Mutating a nanobody against a YdhG-like domain-containing protein

The target is a YdhG-like domain-containing protein from the Terrabacteria group.

Target sequence: MATSNIDDYIAAQAESLQPVLQKIRQTIRAAAPDATEKISYGMPTFWQGTNLIHFAAFKNHIGIYPGGRAPAVFADRLKNYKTSKGTIQLPFDQPIDYQLISDIVVWRLAQQTTGGYSA

Starting nanobody, numbered sequentially along the chain: QVQLVESGGGLVQAGGSLRLSCAASRRISDLYTMAWFRQAPGKEREFVAKIYLRFPLETYGDSVKGRFTISRDKGKNTVYLQMDSLKPEDTAVYYCAAARGPSYGDSEENYQYWGQGTQVTVSS

Folding the sequences together gives this model.
């Protein structure tokens, strides 16, 4: 059965990954203090008016799913990571870049809260 | 402490262009957002444009969209406002502003640091 909340999702992961997953969760929460937590597509999800970002643990990496434009917007900071449309892989053999996650979340929110022009 | 100094204001005919600069006294790596506001005589201060310093996103007030462009030089403590197709209604004192955190709205309360302003006058 799919997990119903982020607490249960993290508790189901390998014990060694749980601190990293909790720190990712808290990084996203700090960047999006008005967002709500849920599970979508079987993954931890933060929602604020729409699905804002998903994350998940895989065998050798964390998957980050911030939407299809994020890999292009953050390309200079992502050149050493595997990416595809809407997907960023953060491998466990490197320290997790929590500031990158935070900046991506802020970018996602800034697009929602302005009627502005994107460059 | 961050100090902001605007420059580039002046008198210009309608249809003309000006470029404003805002120099910050410290590294802008401690700042998340910089913005331009303006205040015409007898009016409240109005949001003009905003730039995020950690990723490429710029936003504009409706009255300037398509005519004004906010930008920065990479690695420099300077933000610019290119103002094209100027109208007499653009006449105002233009203020540079900066915030340490994300500023999700267009409200001046989101900004902690302010310049003293530069006058822009657009004649008919």
């Amino acid at each position: 059965m799919a997990t119903s909340n982020i607490d249960d999702y993290i508790a189901a992961q390998a014990e060694s990954l749980q601190p990293v997953l909790q720190k990712i969760r808290q990084t996203i929460r700090a960047a999006a203090p008005d967002a709500t937590e849920k599970i979508s597509y079987g993954m931890p999800t933060f929602w604020q008016g729409t699905n804002l970002i998903h994350f998940a643990a895989f065998k050798n990496h964390i998957g980050i799913y911030p939407g299809g434009r994020a890999p292009a917007v953050f390309a200079d900071r992502l050149k050493n990571y595997k990416t595809s449309k809407g997907t960023i892989q953060l491998p466990f053999d490197q320290p997790i870049d929590y500031q990158l996650i935070s900046d991506i979340v802020v970018w996602r929110l800034a697009q929602q809260t302005t009627g502005g022009y994107s460059a | 402490q961050v100090q902001l100094v605007e420059s580039g204001g002046g008198l210009v005919q309608a249809g003309g262009s000006l470029r404003l600069s805002c120099a910050a006294s410290r590294r802008i790596s401690d700042l998340y957002t910089m913005a331009w506001f303006r205040q015409a005589p007898g009016k409240e201060r109005e949001f003009v444009a905003k730039i995020y310093l950690r990723f490429p996103l710029e936003t504009y007030g409706d009255s300037v969209k398509g005519r004004f462009t906010i930008s920065r030089d990479k690695g420099k403590n300077t933000v610019y406002l290119q103002m094209d197709s100027l109208k007499p209604e653009d006449t105002a004192v233009y203020y540079c502003a900066a915030a340490r955190g994300p500023s999700y709205g267009d409200s001046e309360e989101n900004y902690q640091y302010w310049g003293q302003g530069t006058q822009v006058t657009v004649s008919s």

All structures and binding effects described here are computed, and none has been measured.

With Y32A/F55Y/Y104F, affinity for the target will probably fall far below that of the starting design. In the starting binder, Tyr32 in CDR1 hydrogen-bonds to target Asp103 and rests on Val106. Phe55 in CDR2 lies against target Phe74, Asp103, Val106 and Trp107, while Tyr104 in CDR3 hydrogen-bonds to the backbone of target Ala31 and touches Val106, Leu109 and Ala110. The mutations remove both hydrogen-bonding groups and add a hydroxyl at a mostly nonpolar site. The mutant has no reliable pose, so its contacts are unknown.

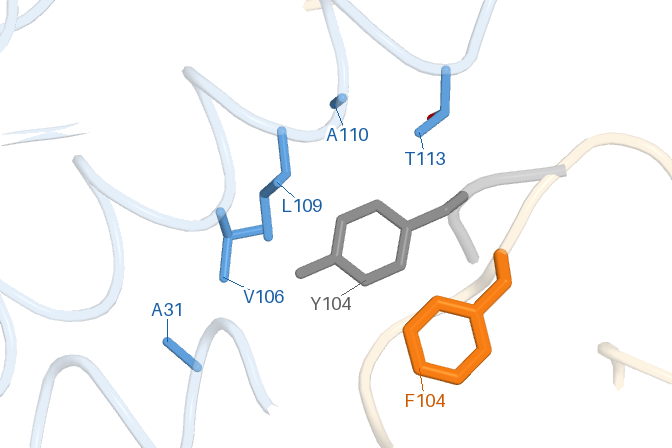
Y104F laid onto the starting pose, with the old side chain gray, the new one orange and target Ala31, Val106, Leu109, Ala110 and Thr113 blue. Throughout, dashed lines are the polar contacts of just the one model drawn; the text counts only contacts that most of the models share.

For S107N, predicted binding stays about level. Neither serine nor asparagine makes steady contact with the target from this CDR3 position, which may explain the indifference. The starting design is retained.

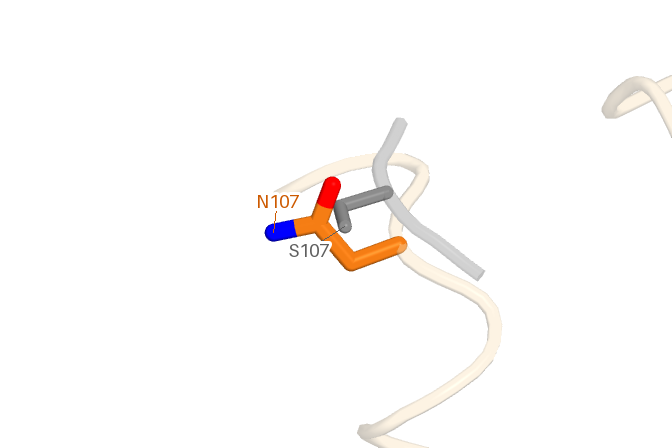
S107N, with no target residue near enough to draw.

The binder bearing F55M/L57Y/Y104F is predicted to stick far less well than the starting design. Methionine replaces the flat ring at binder position 55 with a flexible chain, and a bulkier tyrosine replaces CDR2 Leu57, which lies against target Trp107 and Ala110. Position 104 again loses its hydroxyl. A poorer fit is plausible, but the pose is too uncertain to confirm it.

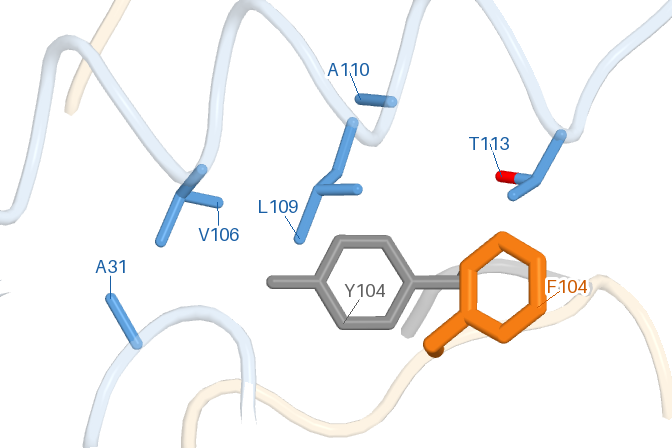
Y104F laid onto the starting pose, near target Ala31, Val106, Leu109 and Ala110.

In this model, Y52N/R54G/L57V appears to leave the binder much worse at binding. All three mutations shrink CDR2 side chains. Binder Tyr52 originally rests on target Ala110, Arg54 forms a salt bridge with target Asp103, and Leu57 reaches target Trp107 and Ala110. No dependable pose emerges, perhaps because the loop gives up a charge pair and nonpolar surface at once.

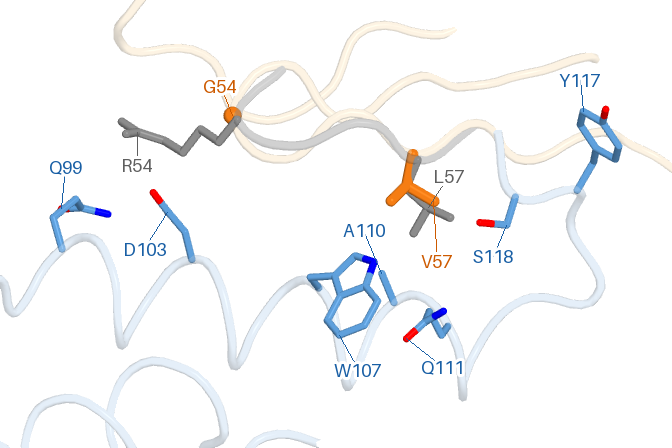
L57V and R54G laid onto the starting pose, near target Gln99, Asp103, Trp107 and Ala110.

With Y32K/P56W/Y104I, affinity will probably drop sharply. The binder loses two tyrosines that both hydrogen-bond to the target and cover its Val106. In CDR2, Pro56, which touches target Val73, becomes a much larger residue that no longer constrains the backbone. The model cannot place this mutant with confidence, and the starting design remains the best so far.

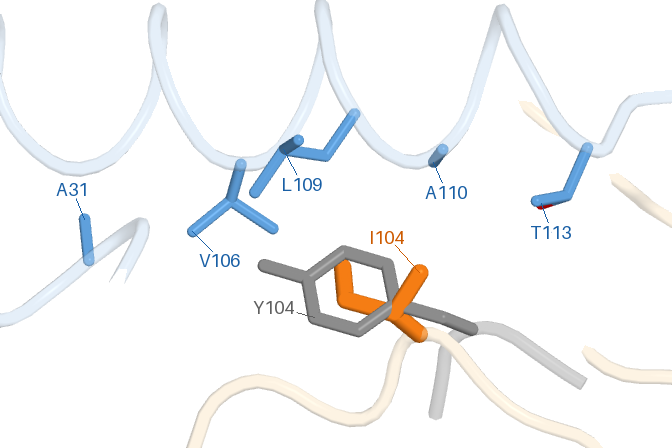
Y104I near target Ala31, Val106, Leu109 and Ala110.

For A99Q/G105K/E108P, predicted binding goes up. None of the three original CDR3 residues contacts the target steadily. The new Lys105 forms a salt bridge with target Asp34, while Gln99 and Pro108 make no lasting contact. The pose also shifts. Binder Tyr104 trades its hydrogen bond to target Ala31 for one to Gln48, and both it and binder Pro102 leave target Val106. Binder Arg54 gains contact with target Gln99 but comes close to the like-charged Arg77.

The salt bridge is an appealing explanation, although proline may also stiffen the loop, and the contributions cannot be separated. All three mutations carry forward into the new best design so far.

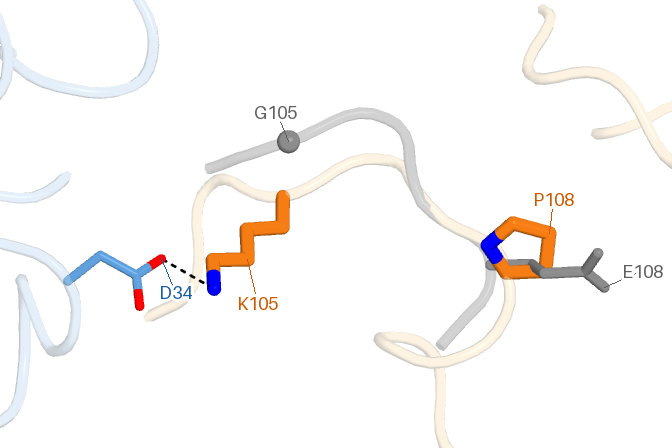
G105K and E108P with target Asp34, the old binder laid onto the new pose.

The binder bearing Y52V/F55Y/L57F is expected to stick much more weakly than the best design so far. It loses the ring at position 52 that meets target Ala110 and gains a hydroxyl at position 55. Leu57, which in the shifted pose only grazes target Trp107, Ala110 and Gln111, becomes a larger aromatic residue. With no trustworthy pose, there is no telling whether that ring reaches the target any better.

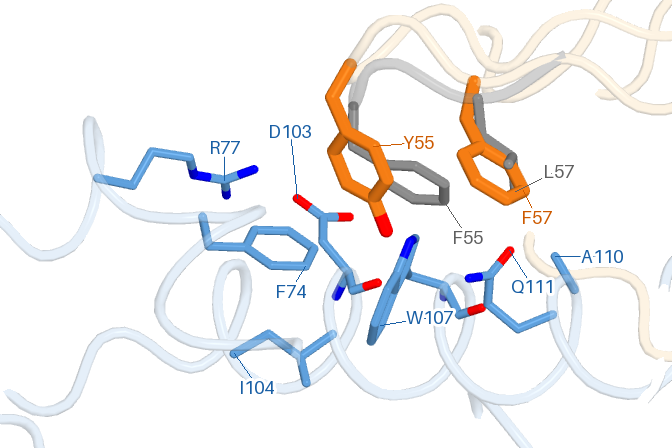
F55Y and L57F laid onto the earlier pose, near target Phe74, Asp103, Trp107 and Ala110.

In this model, L53F/D106T/S107T appears to improve binding. Binder position 53 is in CDR2 and positions 106 and 107 are in CDR3, and none touches the target steadily before or after. The contacts therefore do not explain the gain. Removing a negative charge beside Lys105 or altering loop shape could contribute. This mutant becomes the best design so far.

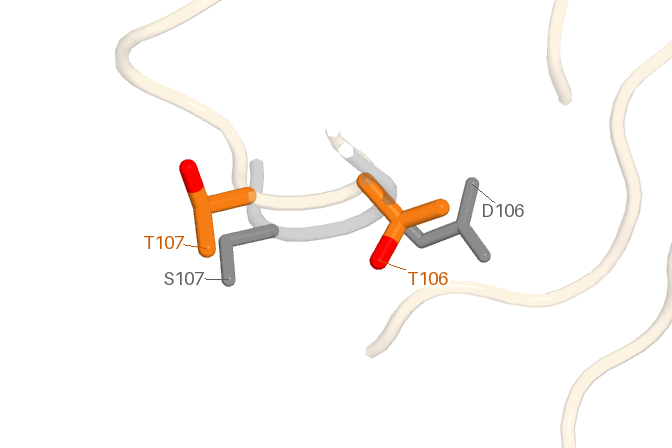
D106T and S107T, with no target residue close enough to show.

With Y104S, affinity will probably stay about the same. Binder Tyr104 now hydrogen-bonds to target Asp34 and Gln48 and lies against Leu109 and Ala110. Serine loses both hydrogen bonds but keeps the other two contacts, and binder Tyr52 gains a contact with target Val106, which may compensate. In this background, the large ring and its hydrogen bonds seem dispensable. With no gain, tyrosine stays.

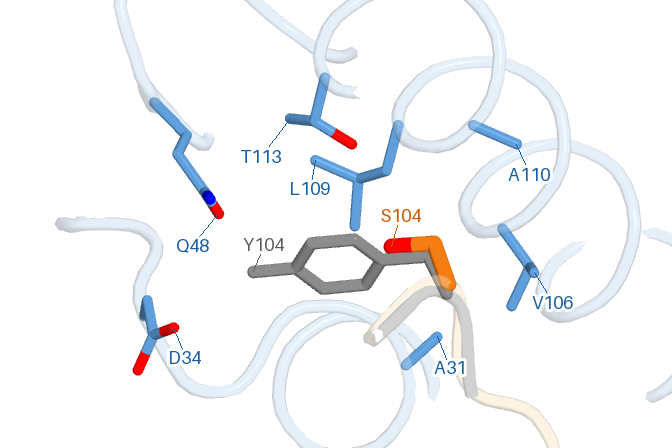
Y104S among target Asp34, Gln48, Leu109 and Ala110.

For Y32Q/Y52F/F55L, predicted binding goes down steeply. Glutamine can hydrogen-bond but lacks the ring that binder Tyr32 sets against target Val106. Position 52 loses its hydroxyl, and leucine offers less surface than Phe55 to target Phe74 and Trp107. The loss of two rings may be responsible, though the model finds no convincing pose to check this against.

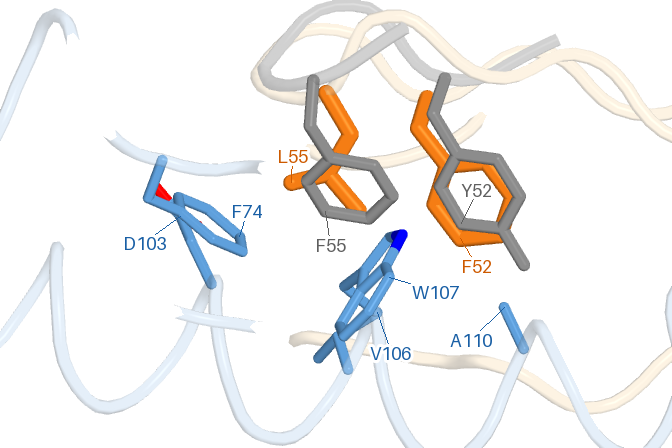
F55L and Y52F near target Phe74, Asp103, Val106, Trp107 and Ala110.

The binder bearing F55Y/L57F/Y104F is predicted to hold the target far more weakly than the best design so far, and its pose is unresolved. Position 104 loses the hydroxyl that bonds to target Asp34 and Gln48, but the serine mutant tolerates losing those bonds. Suspicion therefore leans toward the added hydroxyl at binder position 55 or the extra bulk at 57, beside target Ala110.

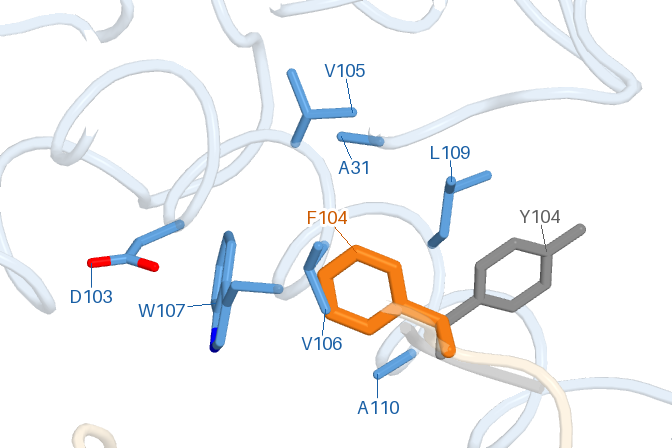
Y104F laid onto the earlier pose, near target Ala31, Val106, Leu109 and Ala110.

In this model, Y52V appears to weaken binding greatly. Binder Tyr52 rests on target Ala110, whereas valine makes no steady contact, and binder Leu57 loses its own contact with Ala110 as well. Here a single mutation accounts for the result. The ring probably both reaches the target and helps position Leu57, and a short branched side chain seems unable to do either.

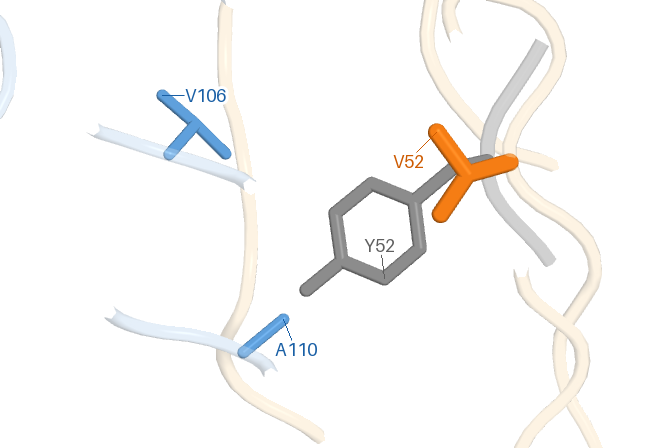
Y52V opposite target Val106 and Ala110.

With T33A, affinity will probably increase. Neither residue at this CDR1 position makes steady contact with the target, so the contacts offer no explanation. A smaller side chain might help neighboring binder Tyr32 settle, but that is conjecture. Ala33 joins the best design so far.

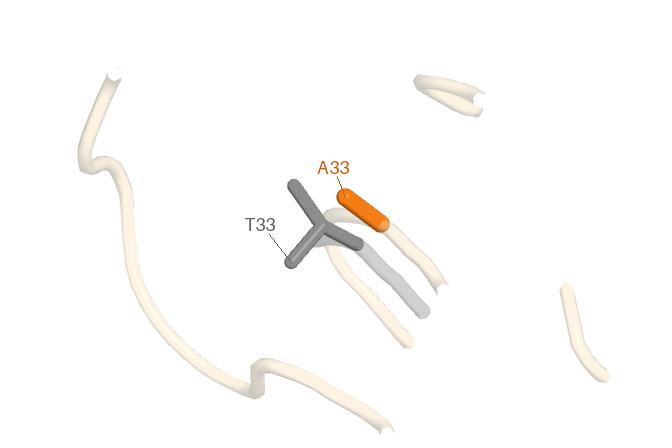
T33A, with no target residue within drawing range.

For R54K/F55Y/T107V, predicted binding falls a long way. Binder Arg54 touches target Gln99 and forms a salt bridge with Asp103, whereas lysine only brushes Asp103. Despite the equal charge, it may lack the reach and the forked hydrogen-bonding group of arginine. Binder Tyr55 keeps target Phe74, Asp103 and Trp107 and adds a hydrogen bond to the Trp107 backbone, but loses Val106. Binder position 107 still makes no steady contact, and Tyr104 loses a contact with target Thr113. Neither the new hydrogen bond nor relief from the like-charged target Arg77 rescues the mutant.

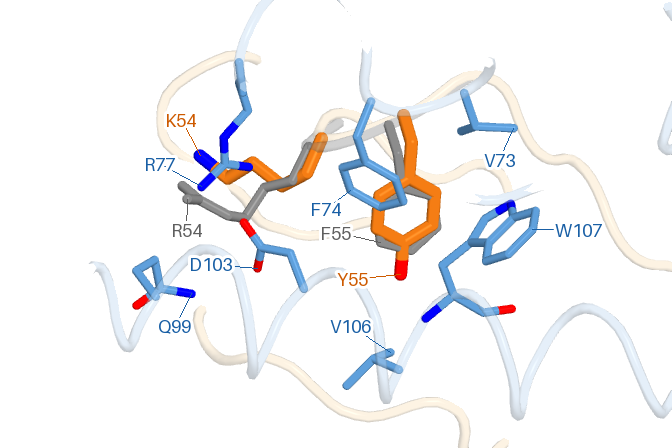
F55Y and R54K near target Phe74, Arg77, Gln99, Asp103, Val106 and Trp107.

The binder bearing R54K/S103L/Y104V is expected to stick far less well than the best design so far. Lys54 touches target Asp103 but again forms no salt bridge. In CDR3, Ser103 only skims target Val106, while leucine settles against target Pro33. Binder Val104 contacts target Val106, Leu109 and Ala110 but gives up Thr113 and the hydrogen bonds to Asp34 and Gln48. Since serine is tolerated at 104 in an earlier background, the missing salt bridge is a reasonable suspect, though it is not isolated.

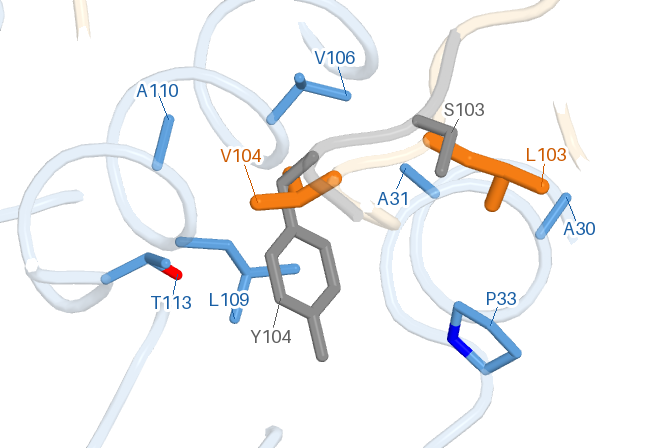
Y104V and S103L near target Pro33, Val106, Leu109 and Ala110.

In this model, Y52F/F55Y/T107V appears to leave the binder worse at binding. Phe52 keeps the contact with target Ala110, consistent with the ring providing it. Tyr55 again loses target Val106, binder Leu57 moves from target Ala110 to Gln111, and Val107 makes no steady contact. The decline is smaller than for R54K/F55Y/T107V, which suggests that replacing Arg54 with lysine costs more than removing the Tyr52 hydroxyl.

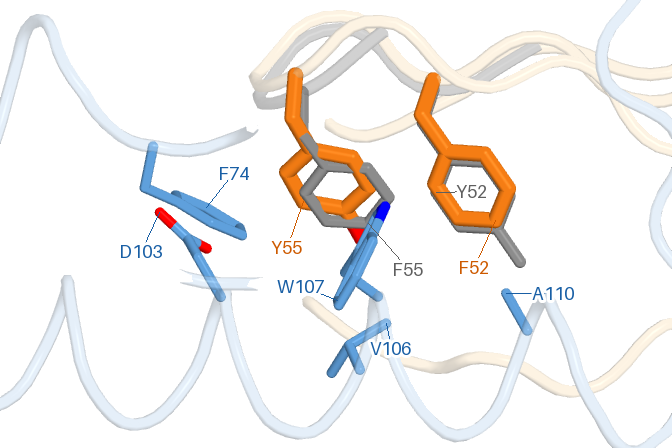
F55Y and Y52F near target Phe74, Asp103, Val106, Trp107 and Ala110.

The best design overall carries T33A/L53F/A99Q/G105K/D106T/S107T/E108P. It is predicted to bind far better than the start, and its modelled interface is confident.

Final sequence: QVQLVESGGGLVQAGGSLRLSCAASRRISDLYAMAWFRQAPGKEREFVAKIYFRFPLETYGDSVKGRFTISRDKGKNTVYLQMDSLKPEDTAVYYCAAQRGPSYKTTPENYQYWGQGTQVTVSS

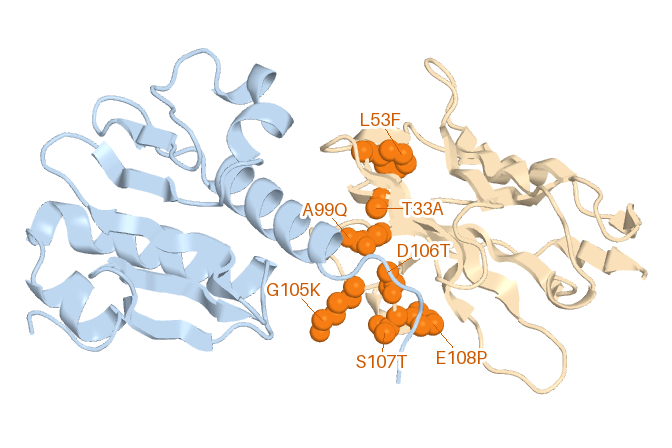
The final complex, with the target pale blue, the binder pale orange and the side chains that differ from the start as orange spheres.

The predictions favor a binder that covers the helical target surface formed by Phe74, Val106, Trp107 and Ala110 with rings and other nonpolar groups. Binder position 52 has the clearest need, with tyrosine strongly preferred to valine. Phenylalanine at 55, leucine at 57 and tyrosine at 32 complete this cover. Every mutant that replaces them fares worse, though always with other mutations present.

The predictions also favor partners for two target aspartates: binder Arg54 and Tyr32 for Asp103, and binder Lys105 for Asp34. Binder position 104 accepts either tyrosine or serine beside target Leu109 and Ala110. The changes to avoid are shrinking position 52 and, on evidence from combined mutations, putting lysine at 54 or tyrosine at 55. All the predicted gains leave the original anchoring side chains in place and come from nearby loop positions, most of which make no steady contact with the target.